This site on a DUF306 domain-containing protein from Paracoccaceae mixes aromatic and aliphatic side chains with acidic loops. A binder has to cover the greasy surface while finding partners for the carboxylates and backbone groups around it. All structures and binding outcomes here are computed, and none has been measured.

Target sequence: MRPVFYAGIALGLAGNAWADASRFDGTYRINPDHQGCIVGEGDVVGAAFRIADGQLTSIESTCTLANPTNIRDMDAMLFDLECSGEGMEWSDRVFMMKKDDGSLLQVVDGMDFTYPPCTE

Starting binder, 72 residues: MSYDLEKMSEEEYLAALRELRKKVEEALESGKYSPEQEERFRKTLKRLNQAYVFPMDGLNEALEEFERVIAE

Here is the predicted structure of the unmutated complex.
Amino acid sequence: MRPVFYAGIALGLAGNAWADASRFDGTYRINPDHQGCIVGEGDVVGAAFRIADGQLTSIESTCTLANPTNIRDMDAMLFDLECSGEGMEWSDRVFMMKKDDGSLLQVVDGMDFTYPPCTE
Amino acid sequence: MSYDLEKMSEEEYLAALRELRKKVEEALESGKYSPEQEERFRKTLKRLNQAYVFPMDGLNEALEEFERVIAE
Repeated sequence: MRPVFYAGIALGLAGNAWADASRFDGTYRINPDHQGCIVGEGDVVGAAFRIADGQLTSIESTCTLANPTNIRDMDAMLFDLECSGEGMEWSDRVFMMKKDDGSLLQVVDGMDFTYPPCTE
Repeated sequence: MSYDLEKMSEEEYLAALRELRKKVEEALESGKYSPEQEERFRKTLKRLNQAYVFPMDGLNEALEEFERVIAE
């Protein structure tokens, strides 16, 4: 009887943590008192941003939602927002949570912001 | 002094951000400020980065903080 055990390294295909970030996909109003829902449309108070395909796009900037950490039972994740715009690059660690009304709560650097969803 | 966001185009807003960034960077490079004041300038630059992505009152908050530090 031949005791041959190959301890295969089971590289489990862990679920793509980036796919969990798709829960935040959408277009959001930056200023809750204004109705702008098109990225890059004229007036600053009507500005919006879009999250899709692991990217956040605003008027002159794009950020990758990188290095996700899921926060269970809260509709929330931590990301590195890896941004570029106007010849600069920067990154910040942010918290994002989808609120019950569909708004996006962002916490970053001691500040908190709530972005209402754009309704079609 | 503060900006009236209700009256600004996106182009004007971005120009104001660039102008304030330049002033903060010049203050940092001047050597005139304490290490603690320089850290507040670096935090102000981080706040300006946020204001590029999320055009909101961050421009005015950054301006007010910069003005407070240079008046000390």

In the starting model, the binder's N-terminal loop and first helix lie along the target's Gly40 to Val44, Ile59, Glu60 and Glu86. Its second helix and the following loop cover target strands bearing Trp90, Gln106 and Tyr115.

## Variant 1: R21F/K43N

R21F/K43N is a predicted loss for binding against the starting design. Binder Arg21, in the first helix, rests on target Met88, whereas Phe21 meets target His34 and Val45 in a different binding pose. Position 43, in the second helix, has no steady contact as either lysine or asparagine. The shift cannot be assigned to one change, and the starting design stays.

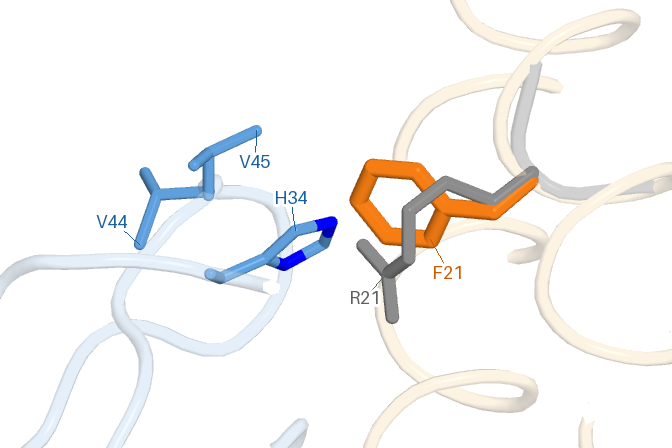
R21F near target His34, Val44 and Val45, with the old binder overlaid on the new pose; the old side chain is gray, the new one orange and the target blue. In every panel, a dashed line is a polar contact in that particular model; the text counts only contacts that most of the models share.

## Variant 2: P55N

Swapping in P55N is expected to make a stronger binder. Pro55, in the loop after the binder's second helix, lies against target Ile30, Val44, Ala47 and Ile59 and makes a backbone hydrogen bond to Asn31. Asn55 instead rests on target Phe113.

Binder Tyr52 gains hydrogen bonds to target Ser58, Ile59 and Glu86, although binder Met8 loses its backbone pairing with target Val44. Removing proline's ring may let the loop settle differently. This becomes the best design so far.

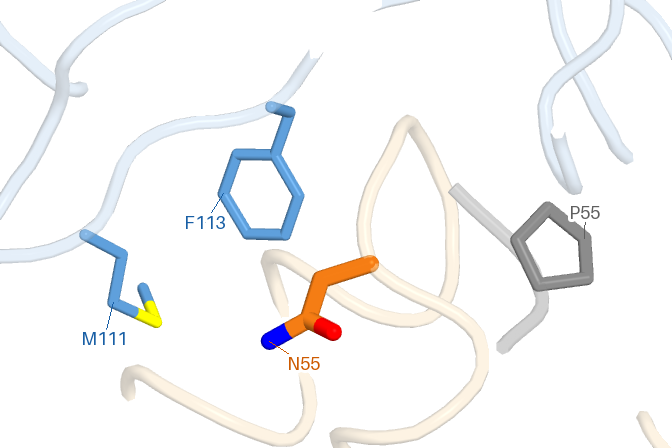
P55N beside target Met111 and Phe113.

## Variant 3: S9M/R18K

With S9M/R18K, modelled binding drops sharply. Ser9, in the binder's N-terminal loop, only grazes target Val44, while Arg18 in the first helix forms a salt bridge with target Glu86. The variant has no reliably placed complex, so the two changes cannot be judged separately. The P55N design stays.

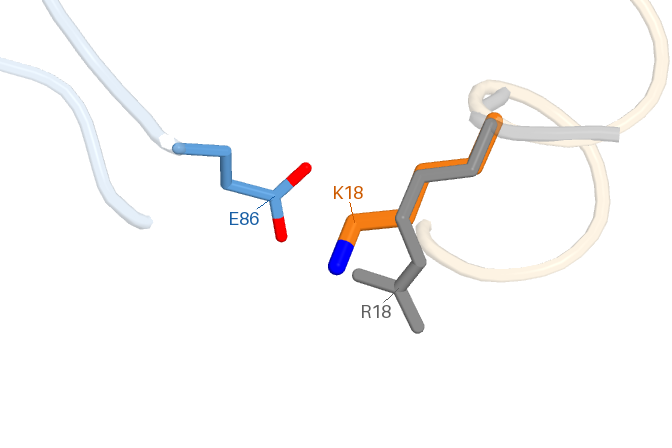
R18K beside target Glu86, with the variant overlaid on the earlier pose.

## Variant 4: L14M

Predicted affinity after L14M turns out much lower. Leu14, in the binder's first helix, sits against target Glu60, and the longer methionine also reaches Glu86. Meanwhile binder Arg47 loses its salt bridge to target Asp109, and binder Tyr52 its backbone bonds to target Ser58 and Ile59. The extra reach may disturb the seating of the second helix, so Leu14 is kept.

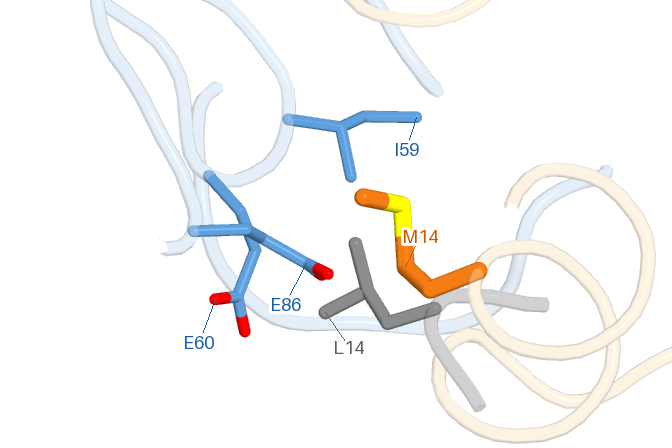
L14M among target Ile59, Glu60 and Glu86.

## Variant 5: L14M/Y52L

Introduced into this binder, L14M/Y52L is a large setback for computed binding. Tyr52, in the binder's second helix, lies on target Glu86, Met88 and Trp90 and hydrogen-bonds to Glu86. Leucine has neither its ring nor its hydroxyl, and no dependable pose emerges. L14M already fares badly alone, so the cost of Y52L is unclear. Neither is kept.

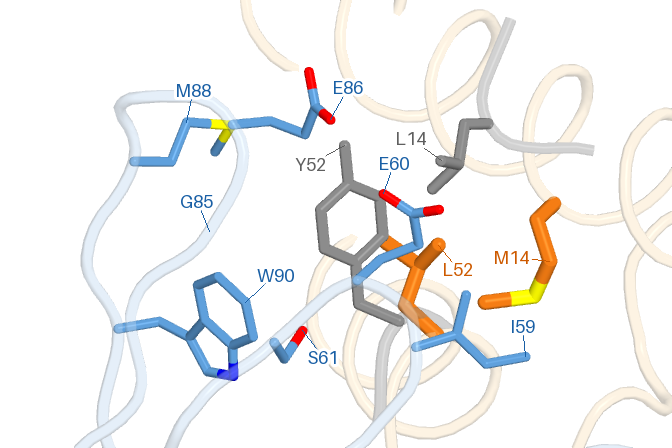
Y52L and L14M with target Ile59, Glu60, Ser61, Glu86, Met88 and Trp90.

## Variant 6: K46L

For K46L, the predicted consequence is a large loss in complex formation. Lys46, in the binder's second helix, forms a salt bridge with target Asp109. Leucine offers that carboxylate no partner, and the complex can no longer be placed with confidence. This single change suggests that the positive charge matters, and Lys46 stays.

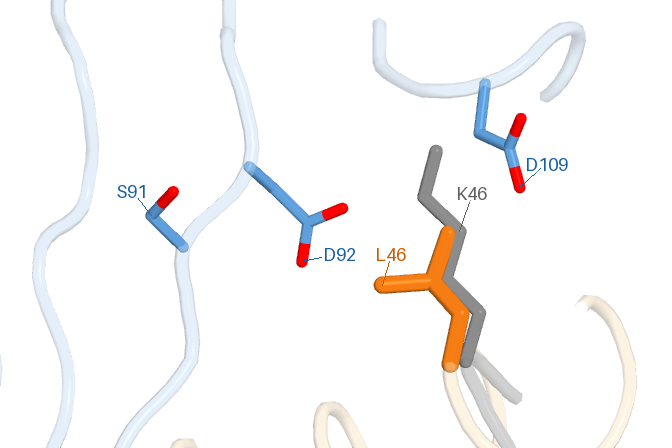
K46L near target Ser91, Asp92 and Asp109, overlaid on the earlier pose.

## Variant 7: Y52F

Y52F comes out as a heavy loss for predicted binding. Binder Phe52 still covers target Glu86, Met88 and Trp90, but without the hydroxyl it cannot hydrogen-bond to Glu86. Its backbone bonds to target Ser58, Ile59 and Ser61 also vanish, as does the salt bridge from binder Arg47 to target Asp109. Ring packing alone appears insufficient here, and the change is dropped.

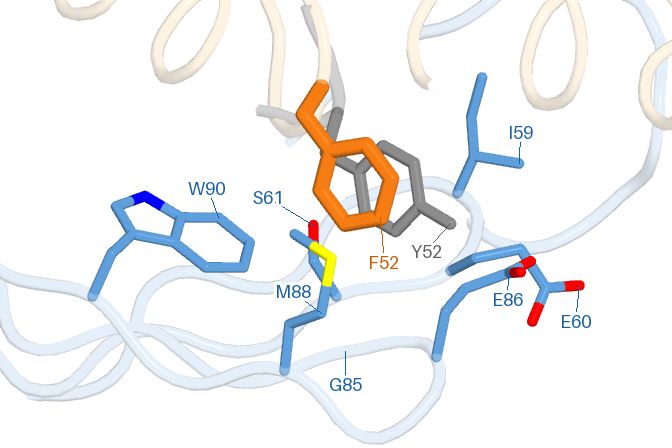
Y52F among target Ile59, Glu60, Ser61, Glu86, Met88 and Trp90.

## Variant 8: R21L/F54L

Swapping in R21L/F54L is expected to leave a far weaker binder. Binder Arg21 rests on target Met88. Phe54, in the loop after the second helix, nestles among target Leu81, Gln106, Val108, Phe113 and Tyr115. Leucine may fill that pocket poorly, but with two changes and no trustworthy pose, this remains a guess. Both are discarded.

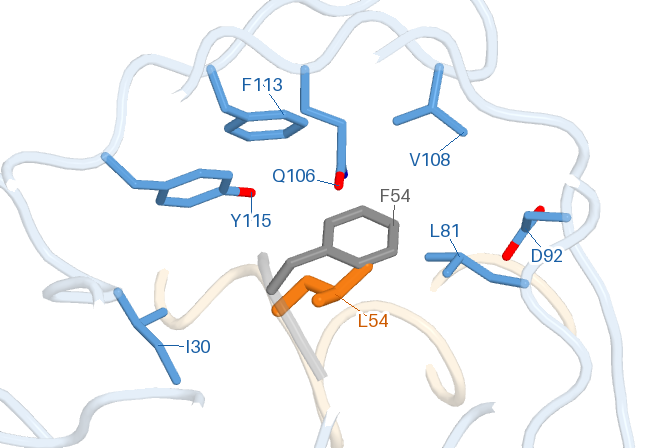
F54L with target Leu81, Gln106, Val108, Phe113 and Tyr115, overlaid on the earlier pose.

## Variant 9: Q50N

With Q50N, modelled binding falls steeply. Gln50, in the binder's second helix, hydrogen-bonds to target Asp92. Asparagine is one methylene shorter and only brushes target Asp92, Val108 and Met111. Binder Arg47 also loses its salt bridge, and binder Val53 leaves target Trp90. The amide apparently needs glutamine's reach, so Gln50 stays.

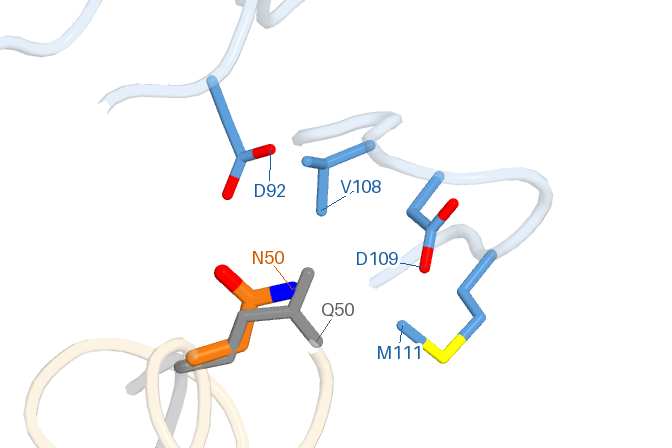
Q50N near target Asp92, Val108, Asp109 and Met111.

## Variant 10: R18K

Computed affinity after R18K is much lower. Binder Lys18 keeps both the packing and the salt bridge with target Glu86, so the local contacts do not explain the result. Farther away, binder Lys46 and Arg47 lose their salt bridges to target Asp109. Lysine's different length and geometry may shift the whole binder. This change could also account for the S9M/R18K result, and Arg18 is kept.

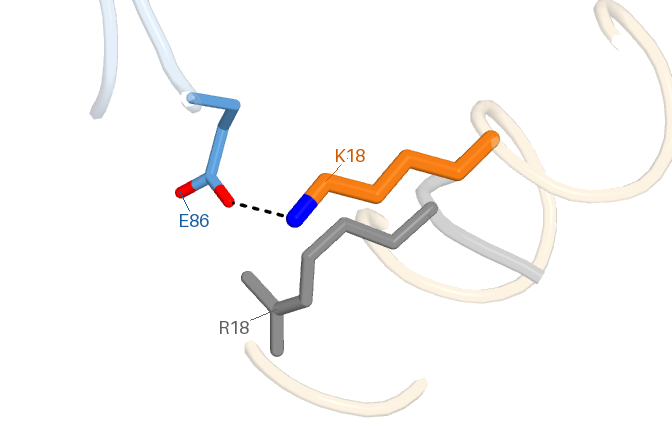
R18K beside target Glu86.

## Variant 11: F54M/N55L

In this binder, F54M/N55L is a major predicted setback. Of the target pocket around binder Phe54, Met54 touches only Phe113, and the backbone bond to Tyr115 is gone. Binder Leu55 trades target Phe113 for Ile30, Val44 and Ile59, much like the original proline. Either the emptier pocket or the rearranged loop could be responsible. The P55N design remains the best so far.

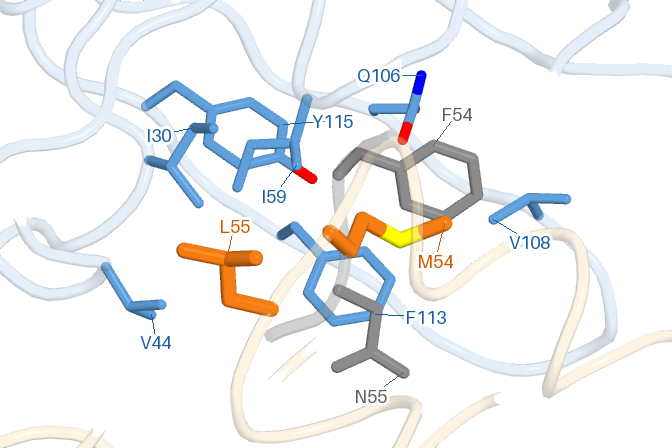
F54M and N55L with target Ile30, Val44, Ile59, Gln106, Val108, Phe113 and Tyr115.

## Variant 12: E6N/Y52Q

For E6N/Y52Q, the predicted effect on complex formation is a gain. In the binder's N-terminal loop, Glu6 hydrogen-bonds to target His34, while Asn6 merely skims target Asp43 and Val45. Binder Gln52 gives up tyrosine's packing and instead hydrogen-bonds to the backbone of target Ile59 and Glu60.

Binder Met8 regains its backbone pairing with target Val44, Tyr13 reaches target Ile59, and Arg47 adds a bond to the backbone of target Asp109. A flexible amide plausibly suits the exposed backbone near position 52, though neither change is tested alone. Both join P55N in the best design so far.

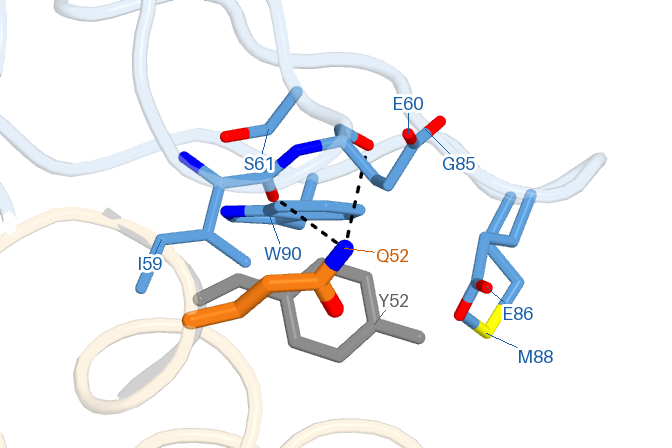
Y52Q among target Ile59, Glu60, Ser61, Glu86, Met88 and Trp90.

## Variant 13: Q52M/N55Q

Q52M/N55Q amounts to a large loss in predicted binding. Binder Met52 returns to target Glu86, Met88 and Trp90 but lacks glutamine's bonds to the target backbone. Binder Gln55 rests on target Phe113 as asparagine does, and binder Met8 loses its pairing with target Val44. The result fits a need for a hydrogen-bonding side chain at 52, although N55Q may contribute. Neither is kept.

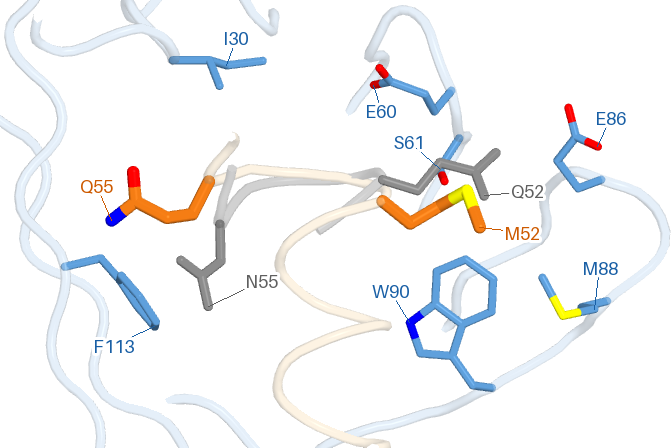
Q52M and N55Q with target Ile30, Glu60, Ser61, Glu86, Met88, Trp90 and Phe113.

## Variant 14: L5M/S9P

Swapping in L5M/S9P is expected to weaken the binder greatly. Binder Leu5 only grazes target Val44 and Val45, and Ser9 is similarly light on target Gly42 and Val44. These contacts explain little, and the variant yields no reliable pose. Proline might distort the backbone beside binder Met8, which pairs with target Val44. The changes are dropped.

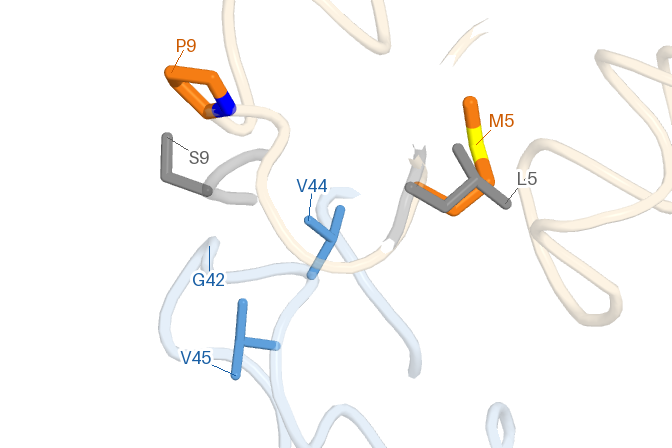
L5M and S9P near target Gly42, Val44 and Val45.

## Variant 15: F54G/D57E

With F54G/D57E, modelled binding drops a long way, and the complex cannot be placed confidently. Glycine removes the binder ring that fills the pocket by target Phe113 and Tyr115, and it makes the loop more flexible. Asp57, in the binder's third helix, has no steady target contact. F54G is therefore the likelier cause, though it is not isolated. Neither change is carried forward.

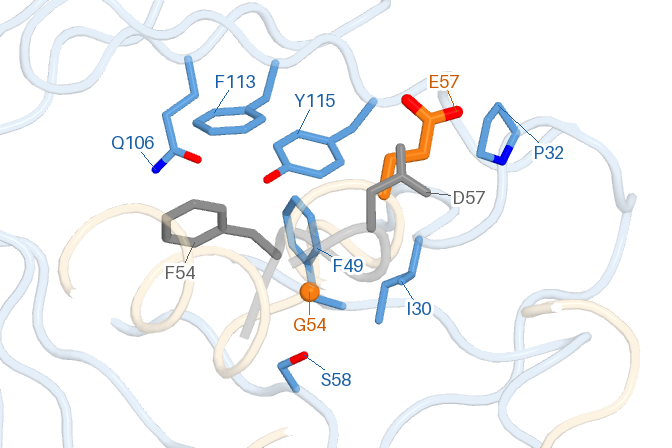
F54G and D57E with target Ile30, Pro32, Phe49, Ser58, Gln106, Phe113 and Tyr115.

## Variant 16: E10R/R18H

Predicted affinity after E10R/R18H is far lower. Glu10, in the binder's first helix, lies on target Gly40, Val44 and Ile59. Arg10 leaves Val44 but gains a bond to the Gly40 backbone and a salt bridge to target Glu60. Binder His18, shorter than arginine and mostly uncharged, loses the bridge to target Glu86. The new charge pair may not repay the lost one, and both changes are discarded.

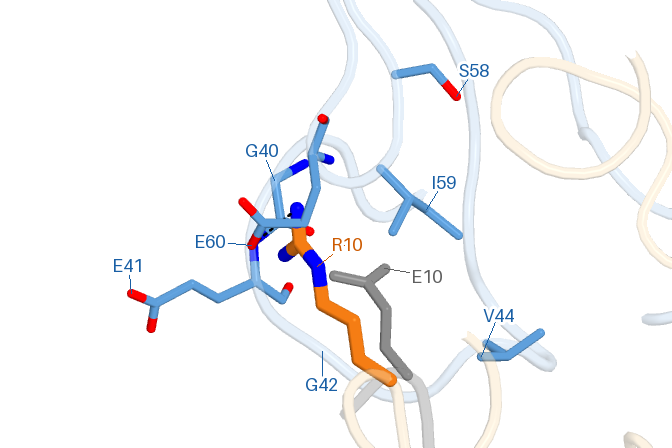
E10R with target Gly40, Glu41, Gly42, Val44, Ser58, Ile59 and Glu60.

## Variant 17: S9T

Introduced into this binder, S9T is about neutral for predicted binding. Like serine, binder Thr9 only skims target Gly42 and Val44, now brushing Asp43 too. A small polar residue at this edge seems to have room for an extra methyl group. Ser9 stays.

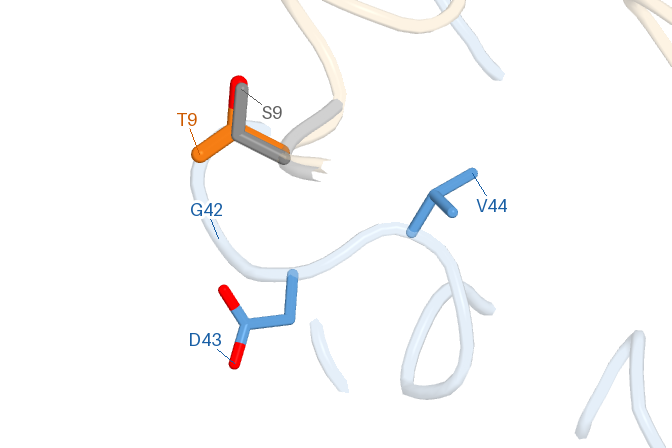
S9T near target Gly42, Asp43 and Val44.

## The resulting design

The best design overall is variant 12, carrying E6N/Y52Q/P55N. It is predicted to bind far better than the start, with a confidently modelled interface.

Final sequence: MSYDLNKMSEEEYLAALRELRKKVEEALESGKYSPEQEERFRKTLKRLNQAQVFNMDGLNEALEEFERVIAE

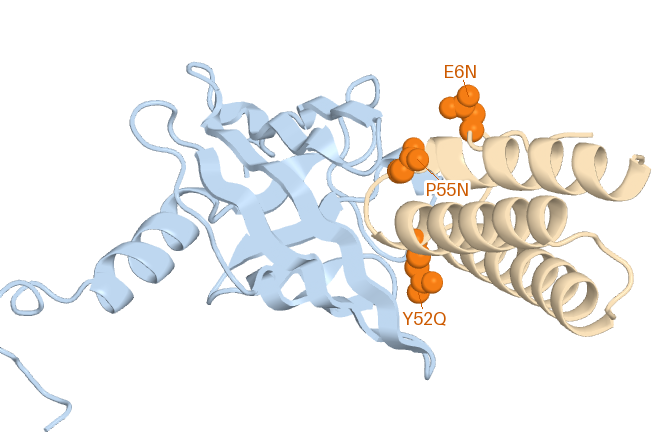
The whole final complex, with the target pale blue, the binder pale orange and the side chains changed from the start as orange spheres.

## What this target wants

The predictions favor a hydrophobic core, with binder Phe54 among target Leu81, Val108, Phe113 and Tyr115, Val53 on target Cys63 and Trp90, and Met56 on target Ile30, Val44 and Ile59. Every variant replacing Phe54 fares much worse, though always alongside another change. At binder position 55, asparagine is preferred to proline.

Around this core, they favor long polar side chains facing the target's acids: binder Arg18 at Glu86, Lys46 and Arg47 at Asp109, and Gln50 at Asp92 and Asp109. Binder position 52 appears to need a hydrogen-bonding side chain, with glutamine, tested together with Asn6, doing best. Along the target's Val44 and Ile59, the binder uses Met8 for backbone pairing and Glu10, Tyr13 and Leu14 for packing, while position 9 accepts serine or threonine.

The predictions argue against nonpolar residues at binder positions 46 and 52, and against assuming that a similar side chain is safe. L14M, R18K, Q50N and Y52F each carry a large predicted cost.